Stepwise mutation of a minibinder directed at Acidithrix PerR

The starting design was a helical minibinder of 89 residues that lay with its first helix across the peroxide-responsive repressor PerR of Acidithrix, supported by its fourth helix. All structures and changes in binding described here came from computation, and none from measurement.

Target sequence: MNSDSRASLFSEKESVDPAARIRAAGARVTPARMMVLETIIRSNGHLSTEEIFSAVGAINSEIHLSTIYRALETLEEIGIVEHVHLGHGKAIYHLSENLHQHLVCESCGSTLEAPPDLSARLELELSARLGFHIRAYHFSILGICQKCWNENNSTEKSKQPQEEETL

Starting binder sequence: GEEYIRALFDDLLYEVYFGIRDYGLNREQANALRRELMRKYKPKLLAAAGGDPELLRLIARLWRAADRYLRRIVRGEDFKEIMREWERE

Modelled complex:
Amino acid sequence: MNSDSRASLFSEKESVDPAARIRAAGARVTPARMMVLETIIRSNGHLSTEEIFSAVGAINSEIHLSTIYRALETLEEIGIVEHVHLGHGKAIYHLSENLHQHLVCESCGSTLEAPPDLSARLELELSARLGFHIRAYHFSILGICQKCWNENNSTEKSKQPQEEETL
Amino acid sequence: GEEYIRALFDDLLYEVYFGIRDYGLNREQANALRRELMRKYKPKLLAAAGGDPELLRLIARLWRAADRYLRRIVRGEDFKEIMREWERE
């Protein structure tokens, strides 16, 4: 079995059959759990609670907020979804994956997902060098995106010290 | 009826908890959110009672209980424990 085939099958199964995912994790399938999970899957997995509530409410306008929150709690408890705080304290929800590092620009607030190979290397290096085993893959790394970096470097170029080059 | 009123109280507790968690609110901010959301829900609860004395008595009792649990949420006590206790109200 090649890794590409298995990864594709696993991801596709989890994306297509939310009921099977919930049952496999040991929980009962409920309409609320289905709607919340389907919403996260369809949105490519990066939603705030407000966005989830809005999307689920569009499907069933009579659903109570607490019902959606309870579904989120259950999905998180059974390991199907996770949340991460992006740079401003706001939490977003996404499907659980092996490699879920988020990069957040402190300047503009834009976000990126770390490439899977980079995240895997970080995990291996921490394990190999420090014996530290990452259990939660949902942390934000704060930095400056390329666009904002270029703007800052343009400012830095205008302030580049010529005297340091001669000294 | 009673089920709808209880659902509104559940909504209040959950909205306070997730608001605190999702925005990383400190205690002062969390208290402000608690007060704001209690103000938001009070007219909804009273409208749901429709003047029914039994429902108004229920609201008064649950309001006092919710105030106690919401203050515990603001203090950062365990939300699952709080909701388990709340469900027995």
């Amino acid at each position: 079995m090649n890794s590409d085939s298995r990864a594709s099958l696993f991801s596709e199964k989890e994306s297509v059959d939310p009921a099977a995912r919930i049952r496999a994790a040991g929980a009962r399938v409920t309409p609320a759990r289905m709607m919340v999970l389907e919403t996260i899957i369809r949105s490519n997995g990066h939603l705030s609670t407000e966005e989830i509530f809005s999307a689920v409410g569009a499907i069933n306008s009579e659903i109570h907020l607490s019902t959606i929150y309870r579904a989120l709690e259950t999905l998180e408890e059974i390991g199907i979804v996770e949340h991460v705080h992006l740079g401003h304290g706001k939490a977003i929800y996404h499907l659980s994956e092996n490699l879920h590092q988020h990069l957040v620009c402190e300047s503009c607030g834009s976000t990126l997902e770390a490439p899977p190979d980079l995240s895997a290397r970080l995990e291996l290096e921490l394990s190999a060098r420090l014996g530290f085993h990452i259990r939660a893959y949902h942390f934000s790394i704060l930095g400056i995106c390329q666009k904002c970096w270029n703007e800052n470097n343009s400012t830095e170029k205008s302030k580049q010290p010529q005297e340091e080059e001669t000294l | 009826g009673e089920e709808y009123i209880r659902a509104l109280f559940d909504d209040l507790l959950y909205e306070v908890y997730f608001g605190i968690r999702d925005y990383g609110l400190n205690r002062e901010q969390a208290n402000a959110l608690r007060r704001e959301l209690m103000r938001k829900y009070k007219p909804k609860l009273l409208a749901a009672a429709g003047g029914d004395p039994e429902l108004l008595r229920l609201i008064a009792r649950l309001w006092r209980a919710a105030d106690r649990y919401l203050r515990r949420i603001v203090r950062g006590e365990d939300f699952k424990e709080i909701m388990r206790e709340w469900e027995r109200e």

Early in helix 1, binder Tyr4 and Ala7 rested against target His64. Binder Asp10 formed a salt bridge with target Arg70, while binder Asp11 hydrogen-bonded to target His64 and Ser66 and to the backbone of Leu65 and Ser66. In the middle, binder Tyr14 covered target Ser66, Tyr69 and Arg70, and binder Phe18 leaned on the same tyrosine.

Further along, binder Arg21 paired with target Glu76 and hydrogen-bonded to Tyr93, binder Asp22 bonded to target Thr49 and, backbone to backbone, to Ala91, and binder Tyr23 bonded to target Glu50. From helix 4, binder Lys80 formed a salt bridge with target Glu77. Each step mutated the working design, meaning the best binder found up to that point.

Step 1 combined p.Ala7Asp and p.Glu15Leu, and the variant was predicted to bind far less avidly than the starting design. In helix 1, Ala7 had sat against target His64, whereas Glu15 had only grazed target Leu65 and Tyr69. No reliable pose emerged. A carboxylate may have been hard to accommodate in the alanine's place, but the two mutations were not separated.

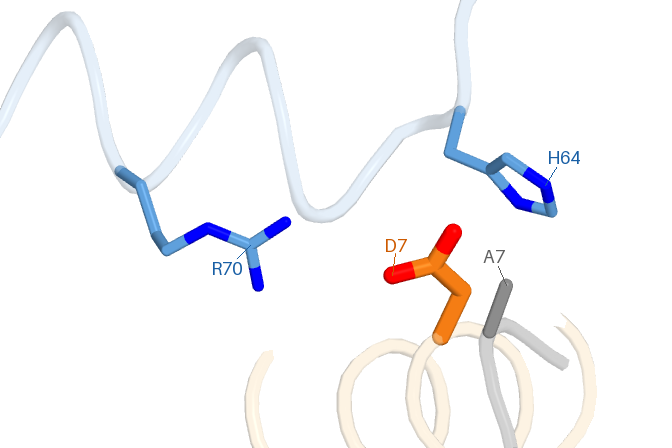
The p.Ala7Asp mutation beside target His64 and Arg70, with the old side chain in gray, the new one in orange and target residues in blue. Only one of the repeated predictions is pictured each time, with dashes for its possible hydrogen bonds; the text follows the consensus of the predictions, so the two can differ.

Step 2, p.Tyr4Lys with p.Tyr23Ser, registered as essentially no change in computed binding, and the working design was retained. Binder Lys4 gave up the tyrosine's contact with target His64, and binder Ser23 lost the hydrogen bond to target Glu50, merely brushing His85 and Gly89. Neither tyrosine therefore appeared indispensable.

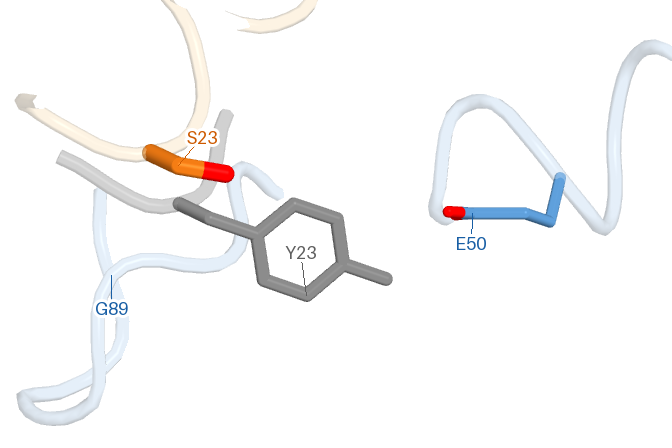
The p.Tyr23Ser mutation with target Glu50 and Gly89.

For step 3, modelling suggested that p.Glu15Met and p.Asp22Gln left affinity far lower than before. The variant could not be placed with confidence. Binder Glu15 had contributed little contact, while Asp22 had held target Thr49 and Ala91, making the longer, uncharged glutamine the more plausible, though unproven, cause.

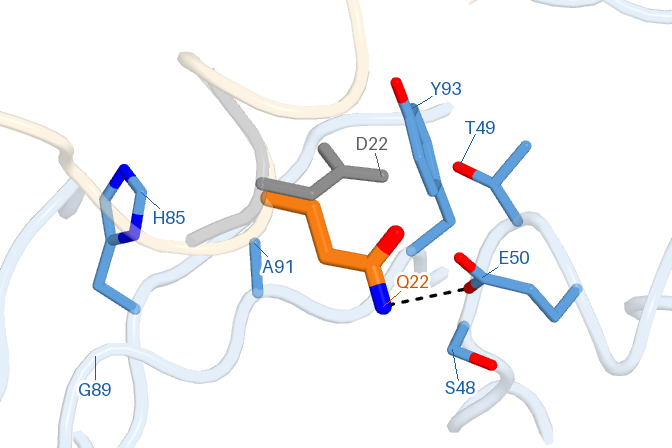
The p.Asp22Gln mutation among target residues including Thr49, His85, Ala91 and Tyr93.

The reading of step 4, p.Ala7Gly with p.Arg21His, was a probable loss of affinity. Its pose was uncertain. Histidine is shorter than arginine and mostly neutral, so it would be unlikely to preserve the salt bridge to target Glu76. Glycine, which tends to destabilize helices, also removed the methyl group that had met target His64.

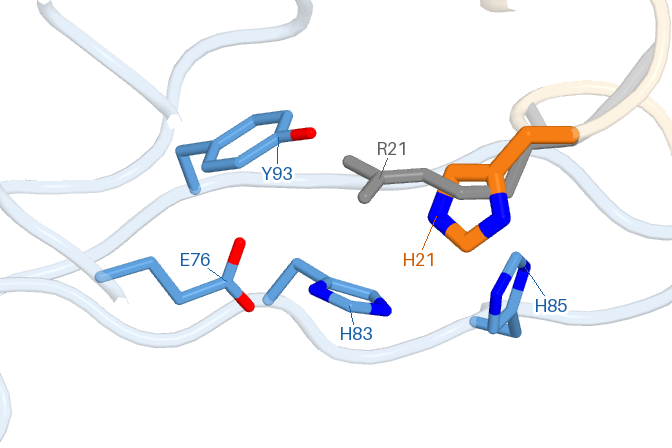
The p.Arg21His mutation with target Glu76, His83, His85 and Tyr93.

Step 5 introduced p.Phe79Trp and p.Glu85Arg in helix 4, giving a variant expected to bind more avidly than the working design. Binder Phe79 had scarcely reached target Glu73, but Trp79 hydrogen-bonded to it, the indole supplying a donor that phenylalanine lacks. Binder position 85 made no lasting target contact before or after. The contacts thus pointed to the tryptophan, although it was not tested alone, and both mutations were carried forward.

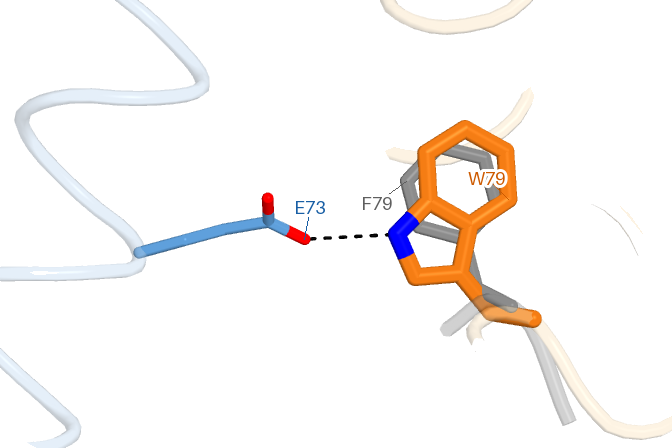
The p.Phe79Trp mutation with target Glu73.

Step 6, p.Asp11Ile with p.Trp79Arg, amounted to a large regression in predicted binding. No dependable complex was obtained. Isoleucine cannot reproduce the hydrogen bonds that binder Asp11 had made with target His64, Leu65 and Ser66, and the arginine replaced the indole that had bonded to target Glu73. Either loss could have contributed.

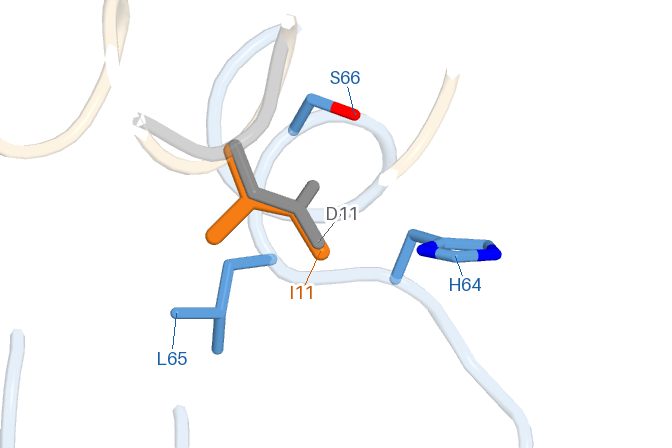
The p.Asp11Ile mutation, laid onto the earlier design's pose, with target His64, Leu65 and Ser66.

In step 7, the calculations indicated that p.Asp11Tyr and p.Asp22Met left affinity much lower. The variant found no convincing position. Both binder aspartates had occupied polar sites, one at target His64 to Ser66 and the other at target His85 and Ala91, so larger, uncharged residues may have disturbed both ends of the interface together.

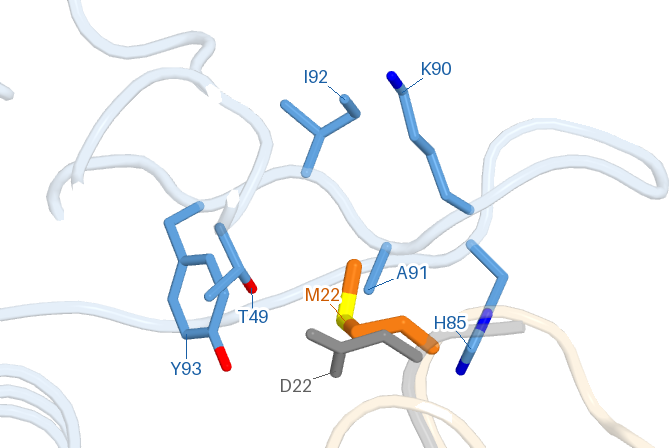
The p.Asp22Met mutation, superposed on the earlier design's pose, near target Thr49, His85, Ala91 and Tyr93.

Step 8 paired p.Asp10Gln with p.Arg21Lys, and the prediction was a steep loss of affinity. The binding geometry was unresolved. Glutamine removed the charge that had paired with target Arg70. Lysine kept a positive charge but lacked the reach and the broad guanidinium group of binder Arg21, which had engaged target Glu76, His83 and Tyr93. Chemical resemblance was apparently insufficient at one or both positions.

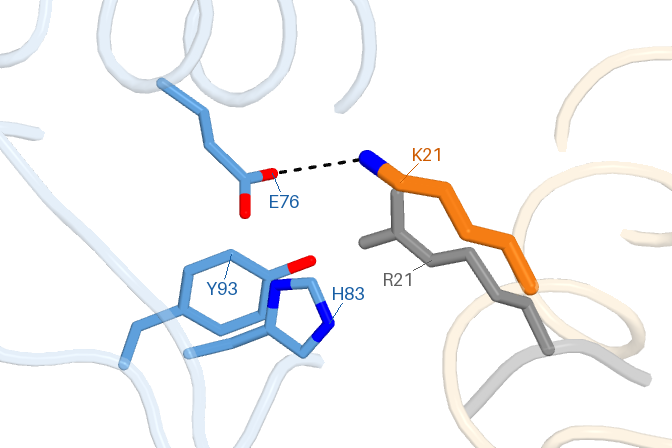
The p.Arg21Lys mutation with target Glu76, His83 and Tyr93.

The step 9 variant, bearing p.Asp10Ser and p.Tyr23Phe, was predicted to bind less avidly than the working design. Binder Ser10 only skimmed target Ser66 and Arg70, with the salt bridge gone. Binder Phe23 exchanged the tyrosine's contacts with target Glu50 and Lys90 for a backbone bond to Gly89, and the backbone of binder Asp22 lost target His85 while gaining Lys90. Since Tyr23 had been replaced without evident cost in step 2, the missing salt bridge seemed the likelier explanation.

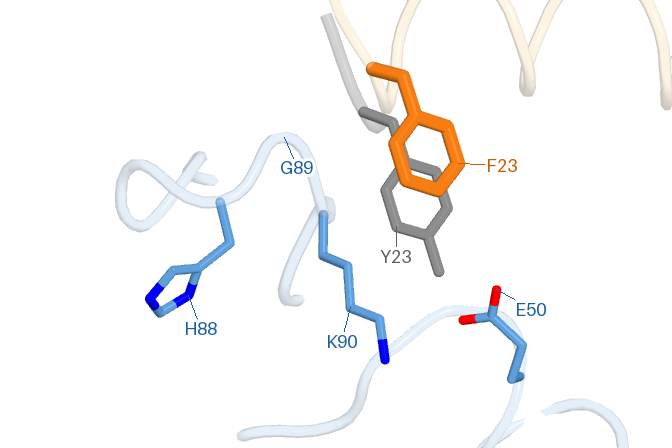
The p.Tyr23Phe mutation with target Glu50, His88, Gly89 and Lys90.

Step 10, p.Phe18Leu with p.Asp22Asn, counted as a severe regression in modelled binding. No trustworthy pose was available to explain it. Leucine removed the aromatic ring that had lain against target Tyr69, and asparagine kept the shape of binder Asp22 without its charge. Ring packing, charge or both may have mattered.

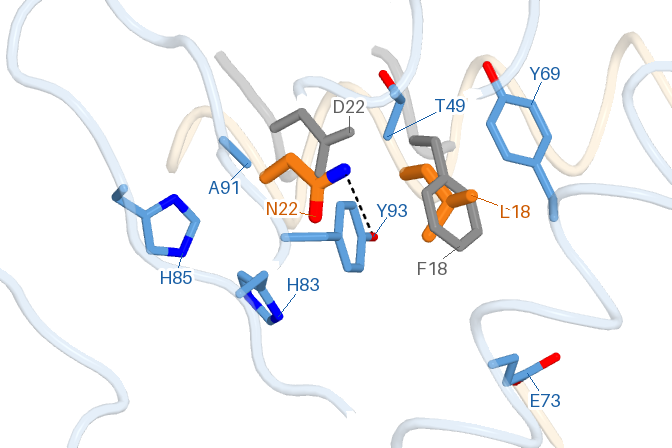
The p.Asp22Asn and p.Phe18Leu mutations near target Thr49, Tyr69, His85, Ala91 and Tyr93.

For step 11, the model suggested that p.Asp22Tyr and p.Tyr23Glu left affinity lower than before. Binder Tyr22 nestled against target His83, Ala91 and Tyr93 and hydrogen-bonded to the last, but the backbone bond to Ala91 disappeared, as did the bond from binder Arg21 to target Tyr93. Binder Glu23 touched target Gly89 instead of Glu50 and Lys90, perhaps repelled by Glu50. The new contacts seemingly failed to repay those they displaced.

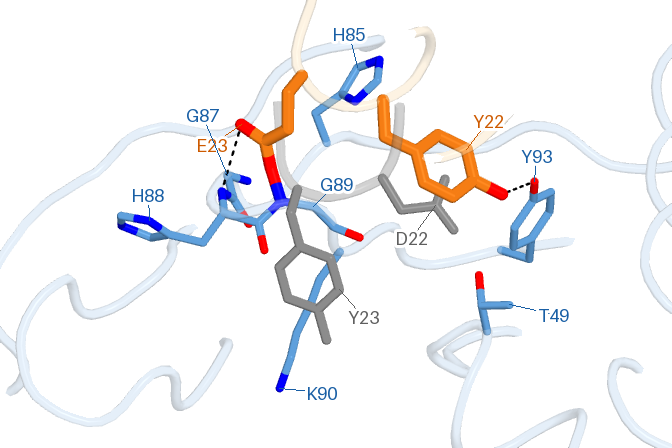
The p.Asp22Tyr and p.Tyr23Glu mutations near target Thr49, His85, Gly89, Lys90 and Tyr93.

Step 12, p.Tyr14Phe with p.Glu15Met, was read from the predictions as a probable loss of affinity. Binder Phe14 still covered target Ser66, Tyr69 and Arg70, but lacked the hydroxyl that bonded to target Glu73 in the working design. Binder Met15 settled against target Leu65, and binder Glu87 gained a salt bridge to target Arg70. These gains may have been outweighed by the missing hydroxyl and by losses elsewhere: binder Asp11 no longer packed against target His64, nor did binder Asp22 bond to target His85.

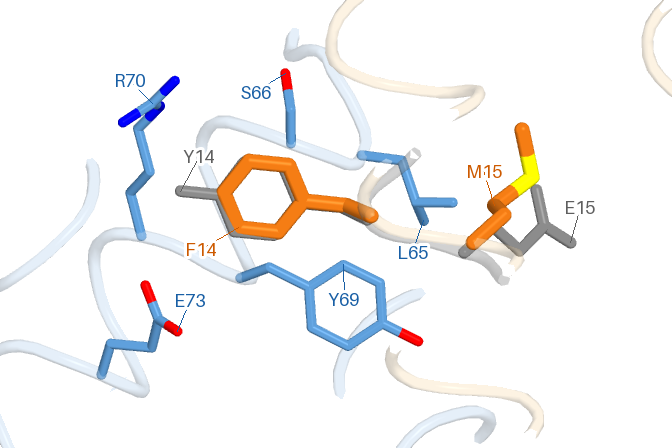
The p.Tyr14Phe and p.Glu15Met mutations with target Leu65, Ser66, Tyr69, Arg70 and Glu73.

Step 13 made p.Asp11Tyr alone, and this variant was expected to bind far less avidly. It had no well-defined pose, and here the effect belonged to a single mutation. A short carboxylate suits the start of a helix, as at target Leu65 and Ser66, where backbone amides need acceptors. Tyrosine presumably could not fill that role, an interpretation also consistent with the isoleucine of step 6.

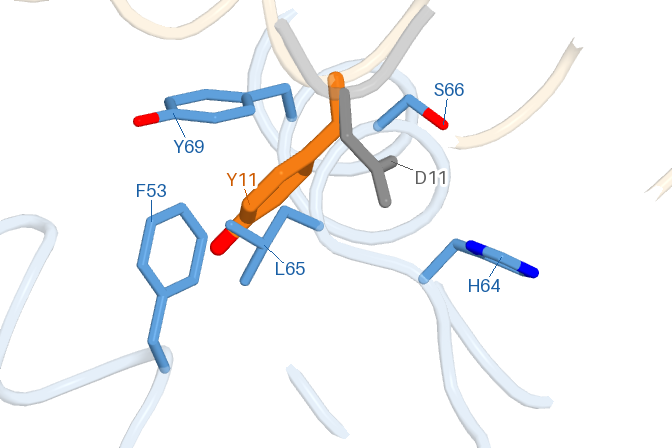
The p.Asp11Tyr mutation, laid onto the earlier design's pose, with target Phe53, His64, Leu65, Ser66 and Tyr69.

Step 14, p.Gly24Arg, registered as an improvement in predicted binding and entered the working design. In the loop after helix 1, binder Gly24 had made only glancing contact with target His85. Arginine both lay against that histidine and hydrogen-bonded to it, suggesting that a long side chain could use surface that glycine had left uncovered.

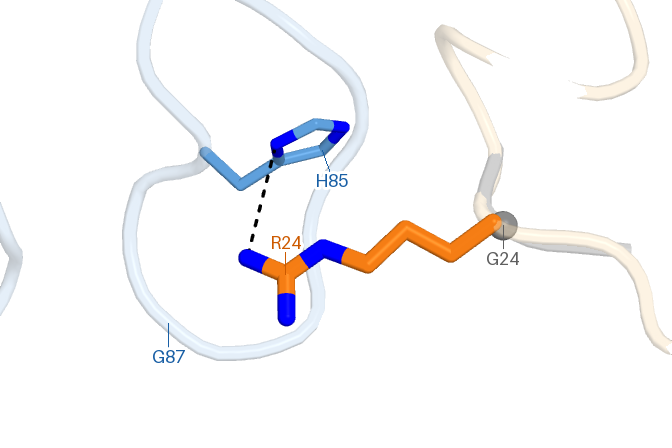
The p.Gly24Arg mutation with target His85 and Gly87.

In step 15, modelling indicated that p.Ala7Tyr and p.Tyr23Asp left affinity far below that of the working design. The binder could not be positioned reliably. Tyrosine may have been too bulky for the alanine's place against target His64, while aspartate put a negative charge where binder Tyr23 had bonded to the acidic target Glu50.

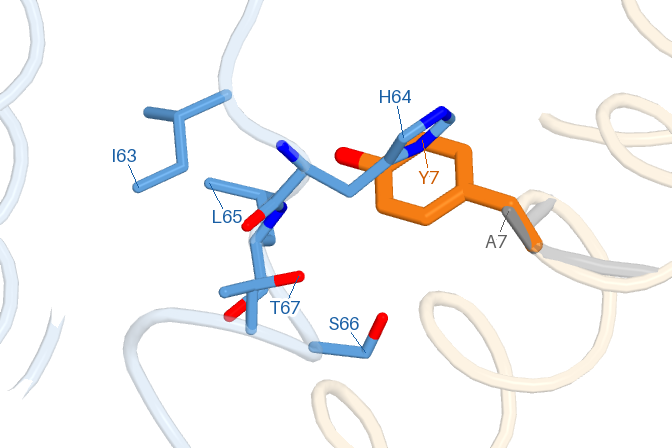
The p.Ala7Tyr mutation, superposed on the earlier design's pose, with target Ile63 through Thr67.

The assessment of step 16, p.Tyr4Glu with p.Tyr17Gly, was a probable gain in computed affinity, and both mutations were kept. Binder Glu4 had only marginal contact with target His64, against which binder Leu8 now rested. Position 17, also in helix 1, had no persistent target contact in either form, and binder Arg24 lost its hydrogen bond to target His85. The contacts did not clearly explain the gain.

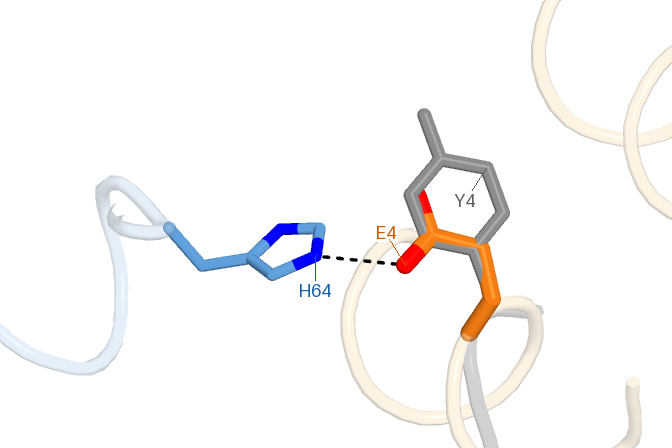
The p.Tyr4Glu mutation with target His64.

The best design overall was the product of step 16, carrying p.Tyr4Glu, p.Tyr17Gly, p.Gly24Arg, p.Phe79Trp and p.Glu85Arg. It was predicted to bind far better than the starting design, through a confidently modelled interface.

Final binder sequence: GEEEIRALFDDLLYEVGFGIRDYRLNREQANALRRELMRKYKPKLLAAAGGDPELLRLIARLWRAADRYLRRIVRGEDWKEIMRRWERE

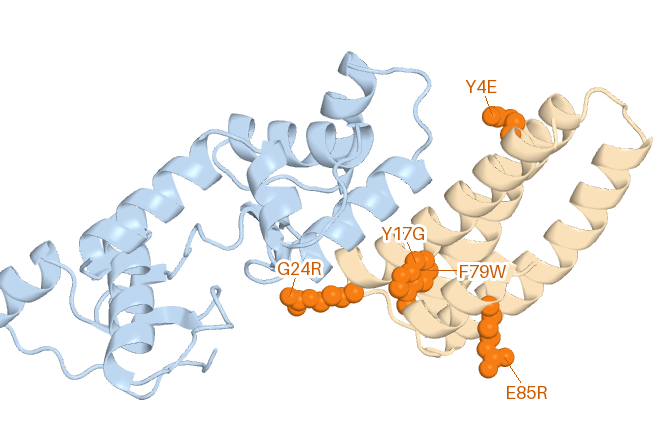
The whole final complex, with the target in pale blue, the binder in pale orange and side chains differing from the start as orange spheres.

Taken together, the predictions favored preserving the binding face of helix 1. The clearest case was binder Asp11, a short acidic residue facing target His64 to Ser66. Paired mutations gave less direct support for alanine at binder position 7 against target His64, aspartate at 10 for target Arg70, tyrosine at 14 and phenylalanine at 18 around target Tyr69, arginine at 21 for target Glu76 and Tyr93, and aspartate at 22 beside target Thr49 and Ala91.

Predicted gains arose around this core, with arginine at binder position 24 against target His85 and, as part of a pair, tryptophan at 79 donating a hydrogen bond to target Glu73. Binder Lys80 kept its salt bridge to target Glu77 but was never varied. Binder position 4 was permissive, and position 23 accepted serine, although acidic residues there appeared only in poorer variants. The predictions disfavored designs that replaced the aspartate at 11 or 22, moved away from alanine at 7, neutralized position 10, shortened Arg21 or removed the Tyr14 hydroxyl, even when the substitution looked conservative.